The starting design was an antibody Fv, modelled against a largely helical site on a DUF4214 domain-containing protein from an unclassified Caulobacter.

Target sequence: MTAGDRFIQSAPLKARFRDAHERRAYQRALEVARRIVDDPSLLEKGRAFLDRFVKDDPRQRRGYALWIETLRLEPEQVVRLLIADDEQGAFLRETAPVFTTISPDMARQLTSRSA

Starting design: VH: EVKLHQSGAELVNPGASVKISCKAPGYTFNFHMTEWVKQRPGHGLEWIGEILPNYGIKNYNEKFKDKATFTADTSSNTAYMQLSSLTSDDSAVYYCAKYQEGYWGQGTTVTVSS VL: DIELTQSPSSMYASLGERVTITCKASQDIGGLLNWFQQKPGKSPKTLIYHEDVLLDGVPSRFSGSGSGQDYSLIISSLEFEDMGIYYCLQHDGRTQTFGGGTKLELK

Predicted structure:
């Protein structure tokens, strides 16, 4: 059982969803958070994504302002915000940079969980 | 109105404590950090620290970690800063702010009597 | 702590003049720099965040530029209402730090 597994098992998680699409998006975010806890260097990939795609455009920086601020935080704090059941957490998930790739097989498994 | 509202001026004795409040508009209390800033008369601005209320995230300037304590009440959309063991060096105007939203409180003047 | 050296500490300028205020950081701060204006007796006001992102309602004559350690606030054509003290702030480090301020006065 990894540190990421323990983090997810103990975290206060979002339990209510409007539809299956929202649930799948949240399950993907949980997997991203779990992987970041297991390997905090994945945050560097998110920073690199922002540097590559938004660095030279103030209008794009305005759109990613919350993520720019969030990535100043410690890895554990970042993942707590990413999975939070509130308006800020939802906005962060909707606008997240790429931290890691979730395989089609893993994505299918996440959507089939019942427990 | 989208301004941060701070509690009123305080005149206090040395060694006392004060608690400054900062009420955010109802829609944005937990969005972006609430920053706390000190300005002594005739001086520039000095960062005290920041809080993100619902997440228990608090970051203090090391200079102020034994002076200031941040708390919040999410039901009233209010952040607090308590200043302890007051001395004349603590006499200043204190601001709360949310930089990226452009919100600054009106300031709270604390005067520590001699 | 990351130090910010703000220059000049004070200046006089004429209406319509292009004004440049600089802020130099002691290390690369990756554009995590804000600019504020403070008029006498008033709270600070955010002008720019993240180096060059202008707040809504701030006049377009204000702009920011820079990278790494070197940043500037530019007023393309000075107006009477622009008098006051300007501060930069870095928030890349664990402790945020303000520059010493630049007092801008009419010539």
């Amino acid at each position: 059982m990894t540190a990421g597994d323990r983090f997810i098992q103990s975290a206060p998680l979002k339990a209510r969803f409007r539809d299956a699409h929202e649930r799948r998006a949240y399950q993907r975010a949980l997997e991203v958070a779990r992987r970041i806890v297991d390997d905090p260097s994945l945050l560097e990939k998110g920073r690199a994504f922002l540097d590559r795609f938004v660095k030279d455009d103030p209008r794009q920086r305005r759109g990613y302002a919350l993520w720019i601020e969030t990535l100043r935080l410690e890895p554990e704090q970042v993942v707590r915000l990413l999975i939070a059941d509130d308006e800020q957490g939802a906005f962060l998930r909707e606008t997240a940079p790429v931290f890691t790739t979730i395989s089609p097989d893993m994505a299918r498994q996440l959507t089939s969980r019942s427990a | 109105e989208v301004k941060l509202h701070q509690s009123g001026a305080e005149l206090v004795n040395p060694g006392a404590s004060v608690k400054i409040s900062c009420k955010a508009p109802g829609y944005t209390f937990n969005f972006h950090m609430t920053e706390w800033v000190k300005q002594r008369p005739g001086h520039g601005l000095e960062w005290i620290g920041e809080i993100l209320p619902n997440y228990g995230i608090k970051n203090y300037n090391e200079k102020f970690k034994d002076k200031a304590t941040f708390t919040a009440d999410t039901s009233s959309n209010t952040a607090y800063m308590q200043l302890s063991s007051l001395t004349s060096d603590d006499s200043a105007v204190y601001y709360c702010a949310k930089y990226q939203e452009g919100y600054w409180g009106q300031g709270t003047t604390v005067t520590v009597s001699s | 702590d990351i130090e910010l050296t703000q220059s000049p500490s004070s200046m006089y300028a004429s209406l319509g003049e292009r004004v440049t205020i600089t802020c130099k950081a002691s290390q690369d701060i990756g554009g995590l720099l804000n600019w504020f204006q403070q008029k006498p007796g008033k709270s600070p006001k955010t002008l720019i965040y993240h180096e060059d992102v202008l707040l809504d309602g701030v006049p377009s004559r204000f702009s920011g530029s820079g990278s790494g350690q070197d940043y500037s606030l530019i007023i393309s054509s000075l107006e009477f209402e622009d008098m006051g003290i300007y501060y930069c702030l870095q928030h890349d480090g664990r402790t945020q730090t303000f520059g010493g301020g630049t007092k801008l006065e009419l010539k």

All structures and binding effects described here were predicted by computer, not measured in a laboratory. Residues are numbered sequentially along each chain, not by an antibody scheme, and the binder's are marked heavy or light.

At the outset, heavy F31 lay against target L66, Q88 and F91, while heavy CDR-H2 covered target L73, L81 and A84. Heavy Q100, light H50 and light H91 hydrogen-bonded to target E69. Salt bridges joined heavy E50 to target R72, light R94 to target E74, and light CDR-L2 to target R61 and R62. Each candidate was built on the best design so far, the template, and compared with it.

Given heavy Y55->L + light Y49->R, the binder was predicted to bind much less readily. The heavy tyrosine had rested on target L81 and A84 and hydrogen-bonded to D86 and Q88, which a leucine side chain cannot do. The light tyrosine, a framework residue, had touched target A65. No reliable pose emerged, and either replacement could have been responsible.

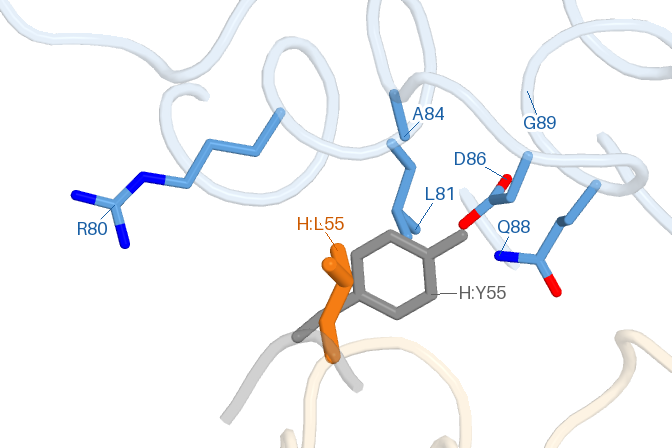
Heavy Y55->L near target L81, A84, D86 and Q88, with the old side chain gray, the new one orange and the target blue. In every panel, a dashed line is a polar contact in that particular model; the description keeps to bonds found in a majority of the models.

Carrying light L54->F + light R94->V, the next candidate formed a far weaker predicted interaction. Light L54 had bonded to target R62 through its backbone, which phenylalanine could in principle also do. Valine, however, could not reproduce the salt bridge to target E74. That is a plausible cause, though the pose was too uncertain to confirm it.

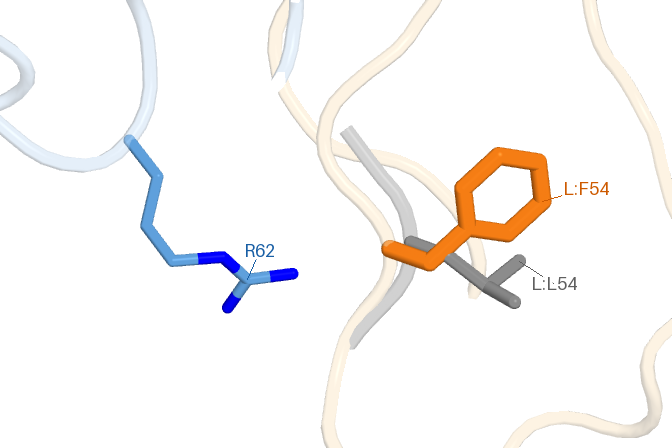
Light L54->F beside target R62, with the variant laid onto the earlier pose.

With light H91->G, the binder appeared to bind much less tightly in the model. This CDR-L3 histidine had hydrogen-bonded to target E69 and leaned on R72. Glycine left no side chain for either job, and this template no longer settled into a dependable pose.

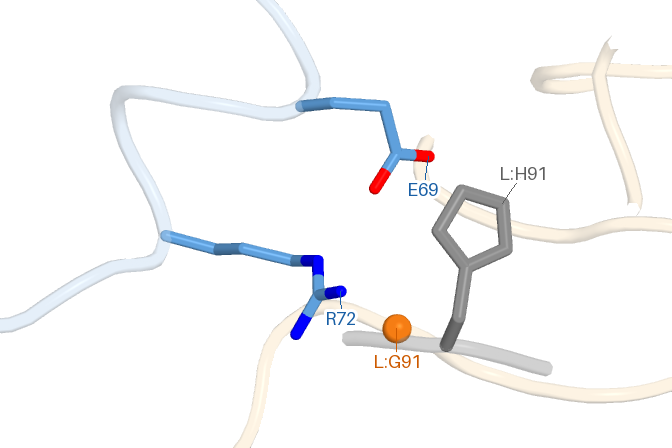
Light H91->G beside target E69 and R72.

After light D52->Y + light H91->D, the binder was expected to engage the target far less readily, again without a trustworthy pose. Tyrosine gave up the salt bridge to target R61, while aspartate put a negative charge where histidine had bonded to the acidic target E69. Either could have hurt.

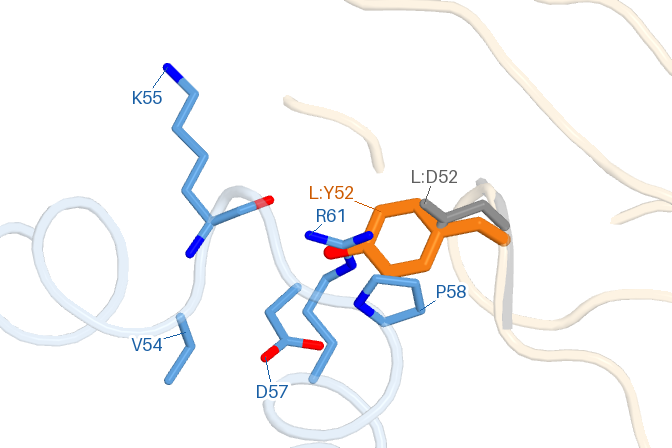
Light D52->Y near target K55, P58 and R61, with the variant laid onto the earlier pose.

Carrying heavy H32->N, the binder had a computed interaction much weaker than the template's. The CDR-H1 histidine had only grazed target L66 and Q88, so lost contacts hardly explain why no clear pose remained. Perhaps a small polar group suited the surface around that leucine poorly.

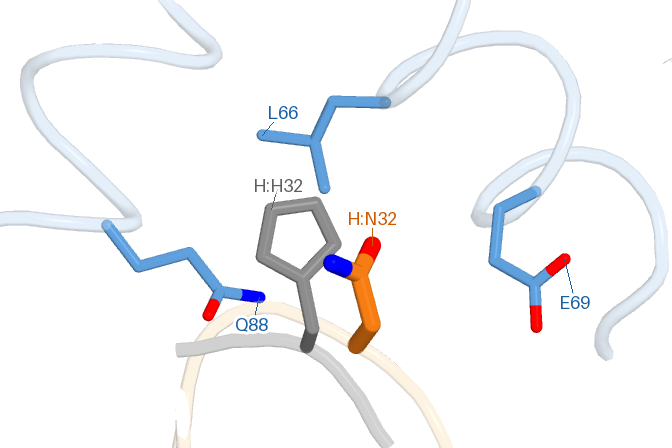
Heavy H32->N near target L66, E69 and Q88.

With heavy H32->F + light D92->Y, the modelled binder appeared to bind more tightly. Phenylalanine settled onto target A65, L66 and E69, along a helix the histidine had scarcely reached, and heavy Y55 gained packing on target D86 and Q88. Light position 92 made no lasting contact before or after. A nonpolar ring on a partly nonpolar helix face is the natural explanation, although neither replacement was tested alone. Both went into the template.

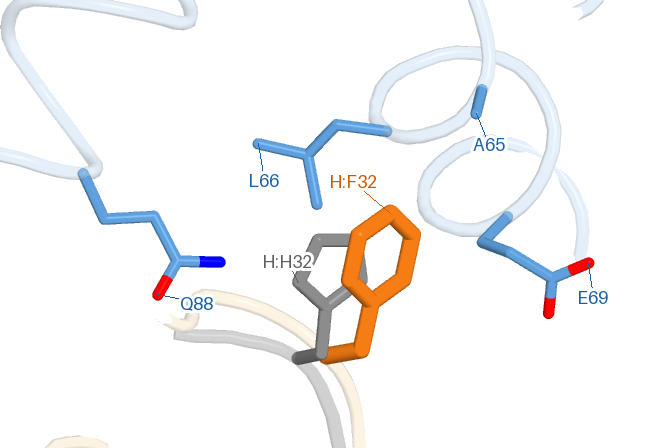
Heavy H32->F near target A65, L66, E69 and Q88.

Given heavy L52->F, the binder was predicted to bind less readily. The CDR-H2 leucine had brushed target L81 and Q88, and the ring pressed on both, and on L73 too. But heavy F31 lost its hold on target L66 and its backbone bond to Q88, and heavy Y55 lost packing on D86. The extra bulk seems to have displaced more useful neighbours.

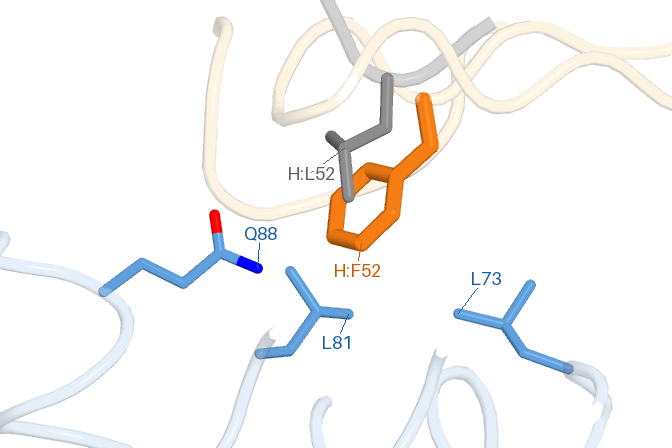
Heavy L52->F among target L73, L81 and Q88.

Carrying heavy F31->S + light D52->Y, the candidate made a weaker predicted interaction than the template. Heavy F31 had spanned target L66, E87, Q88 and F91, whereas serine only skimmed Q88. The new light tyrosine lay against target R61 without the salt bridge. Heavy F32 also slipped off target A65 and E69, so the loss probably spread beyond the replaced residues.

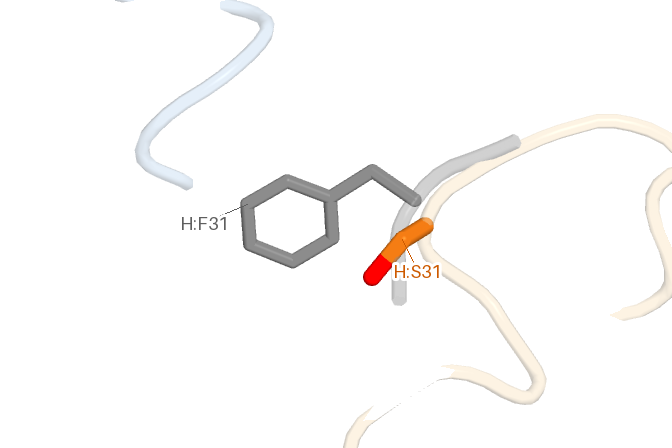
Heavy F31->S, with the old binder laid onto the new pose and no target residue near enough to draw.

With heavy F29->M + light L32->F, the binder appeared in the model to bind about as tightly as before. Methionine loosened the contact with target E87, while the new CDR-L1 ring reached target R47, I68 and R72, where leucine had just grazed I68. A loss and a gain may have cancelled, and the template stayed as it was.

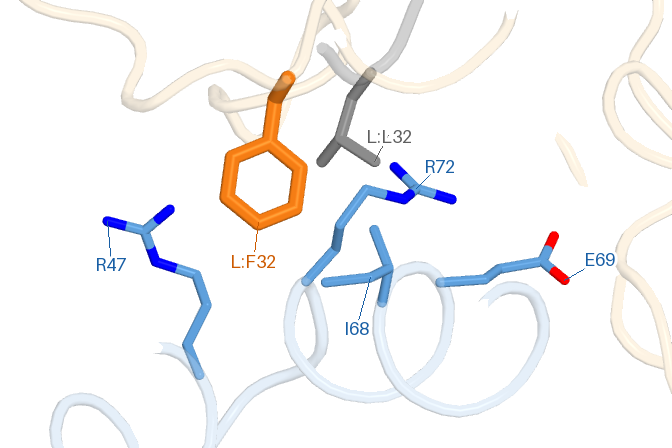
Light L32->F near target R47, I68, E69 and R72.

After heavy M33->I + heavy N59->Y, the binder was expected to bind far less readily. The flexible methionine had rested on target L73, and the asparagine had been at the fringe of L73 and Q77. A branched side chain and a large ring may have crowded that spot, but there was no reliable pose to check.

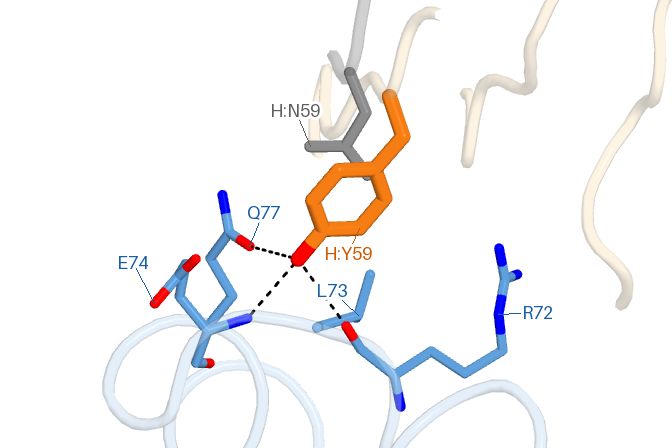
Heavy N59->Y near target R72, L73, E74 and Q77.

Carrying heavy F32->D + light Y49->F, the binder formed a much weaker computed interaction, with no convincing pose. Light Y49 had only brushed target R62 and A65, and lost just its hydroxyl. The likelier cause was the aspartate, which removed the ring from target A65 and L66 and brought a like charge toward E69.

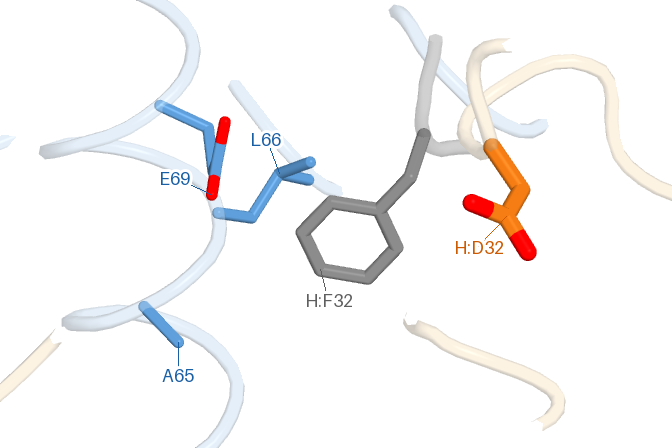
Heavy F32->D near target A65, L66 and E69.

With heavy F31->Y, predicted binding was far less tight. A single added hydroxyl was enough to leave the pose unresolved. The phenylalanine's seat among target L66, E87, Q88 and F91 may have offered that group neither room nor a bonding partner.

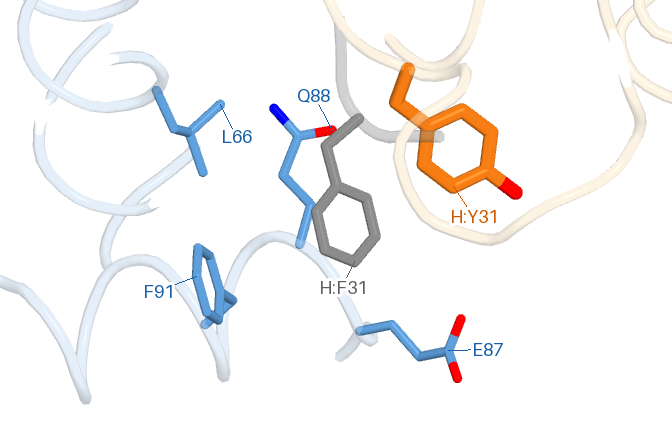
Heavy F31->Y among target L66, E87, Q88 and F91.

Given light H91->G again, now alongside heavy F32 and light Y92, the binder was predicted to bind more readily. The hydrogen bond to target E69 vanished, and glycine scarcely touched R72. Yet heavy F29 gained packing on target R62 and F91, and heavy F32 reached R62. Perhaps this template no longer needed the histidine, and removing it let CDR-H1 sit closer. The replacement that had cost so much earlier was carried forward.

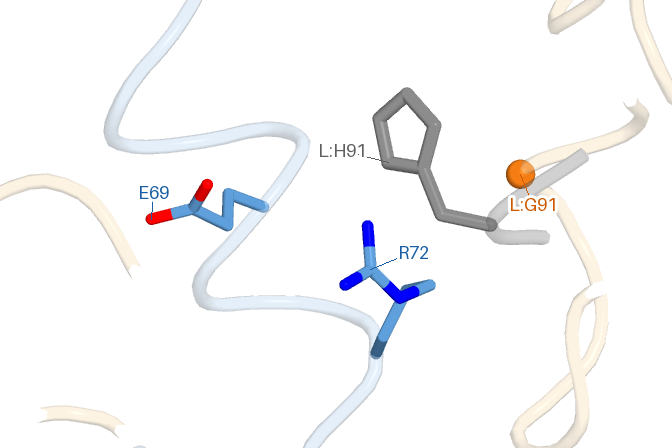
Light H91->G in the updated template, beside target E69 and R72.

Carrying light Y49->N + light L55->T, the binder formed a stronger predicted interaction than the template. The tyrosine's contact with target A65 disappeared, and neither new residue touched the target consistently. Instead, light H50 shifted from target I68 to A65, heavy Q100 packed on target E69, and light Y92 met target R47. The benefit was probably indirect, with smaller side chains letting the loops resettle. Both replacements were kept.

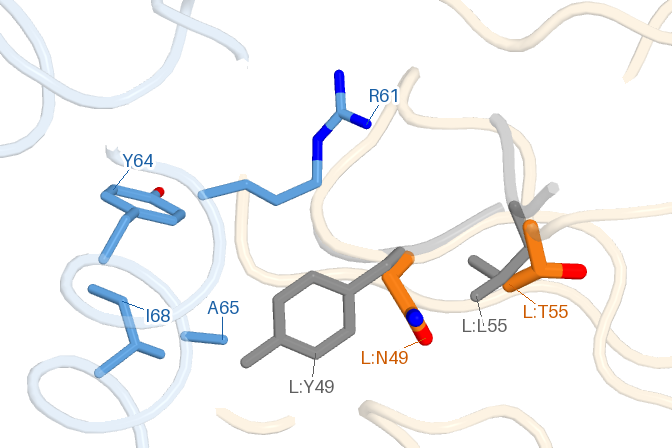
Light Y49->N + light L55->T near target R61, Y64, A65 and I68.

With heavy F31->L + light R94->H, the modelled binder appeared to bind much less tightly. Both positions kept hydrogen bonds involving backbone, to target Q88 and R72 respectively. But leucine lost the ring's broad packing, histidine lost the salt bridge to target E74, and heavy N54 and Y55 loosened their hold on target Q88. Those remaining bonds were apparently no substitute for the side-chain contacts.

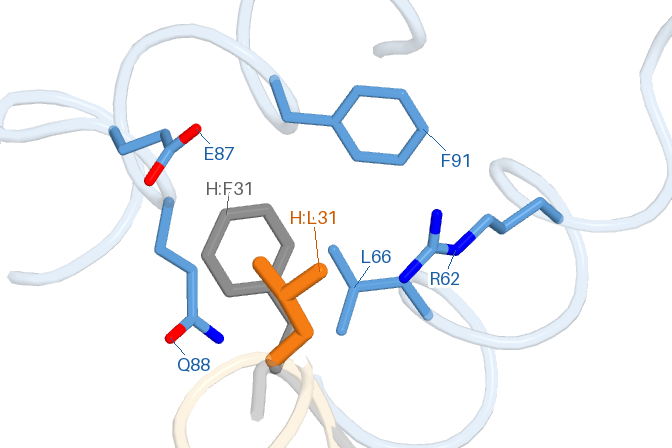
Heavy F31->L near target R62, L66, E87, Q88 and F91.

The best design overall therefore carried heavy H32->F + light Y49->N + light L55->T + light H91->G + light D92->Y. It was predicted to bind far better than the starting design, through a confidently modelled interface.

Final design: VH: EVKLHQSGAELVNPGASVKISCKAPGYTFNFFMTEWVKQRPGHGLEWIGEILPNYGIKNYNEKFKDKATFTADTSSNTAYMQLSSLTSDDSAVYYCAKYQEGYWGQGTTVTVSS VL: DIELTQSPSSMYASLGERVTITCKASQDIGGLLNWFQQKPGKSPKTLINHEDVLTDGVPSRFSGSGSGQDYSLIISSLEFEDMGIYYCLQGYGRTQTFGGGTKLELK

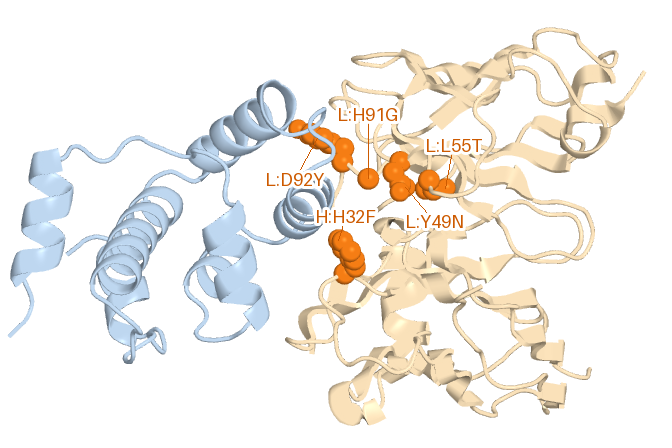
The whole final complex, with the target pale blue, the binder pale orange and side chains that differ from the start as orange spheres.

So what does this target want? Above all, the predictions favor phenylalanines in CDR-H1: heavy F31 against target L66, Q88 and F91, and heavy F32 along the helix at A65, L66 and E69. Even tyrosine was a poor substitute at heavy 31, and candidates with a small polar or acidic residue at heavy 32 fared badly. Beside those rings, the modelled interface relied on heavy M33 and I57 over target L73, and on heavy Y55 to combine packing with a hydrogen bond to target D86.

Around that core, the predictions favor complementary charges: heavy E35 and E50 for target R72, light R94 for target E74, and light E51 and D52, which ended up paired with target K55. The support here is less direct, since these were replaced only in pairs or not at all.

They also favor leaving room, with leucine rather than phenylalanine at heavy 52, the small polar pair at light 49 and 55, and glycine at light 91, which helped only once heavy F32 and light Y92 were present. The things to avoid appear to be acidic replacements facing target E69, lost salt bridges, and bulk that wins local contacts while pushing CDR-H1 out of its seat.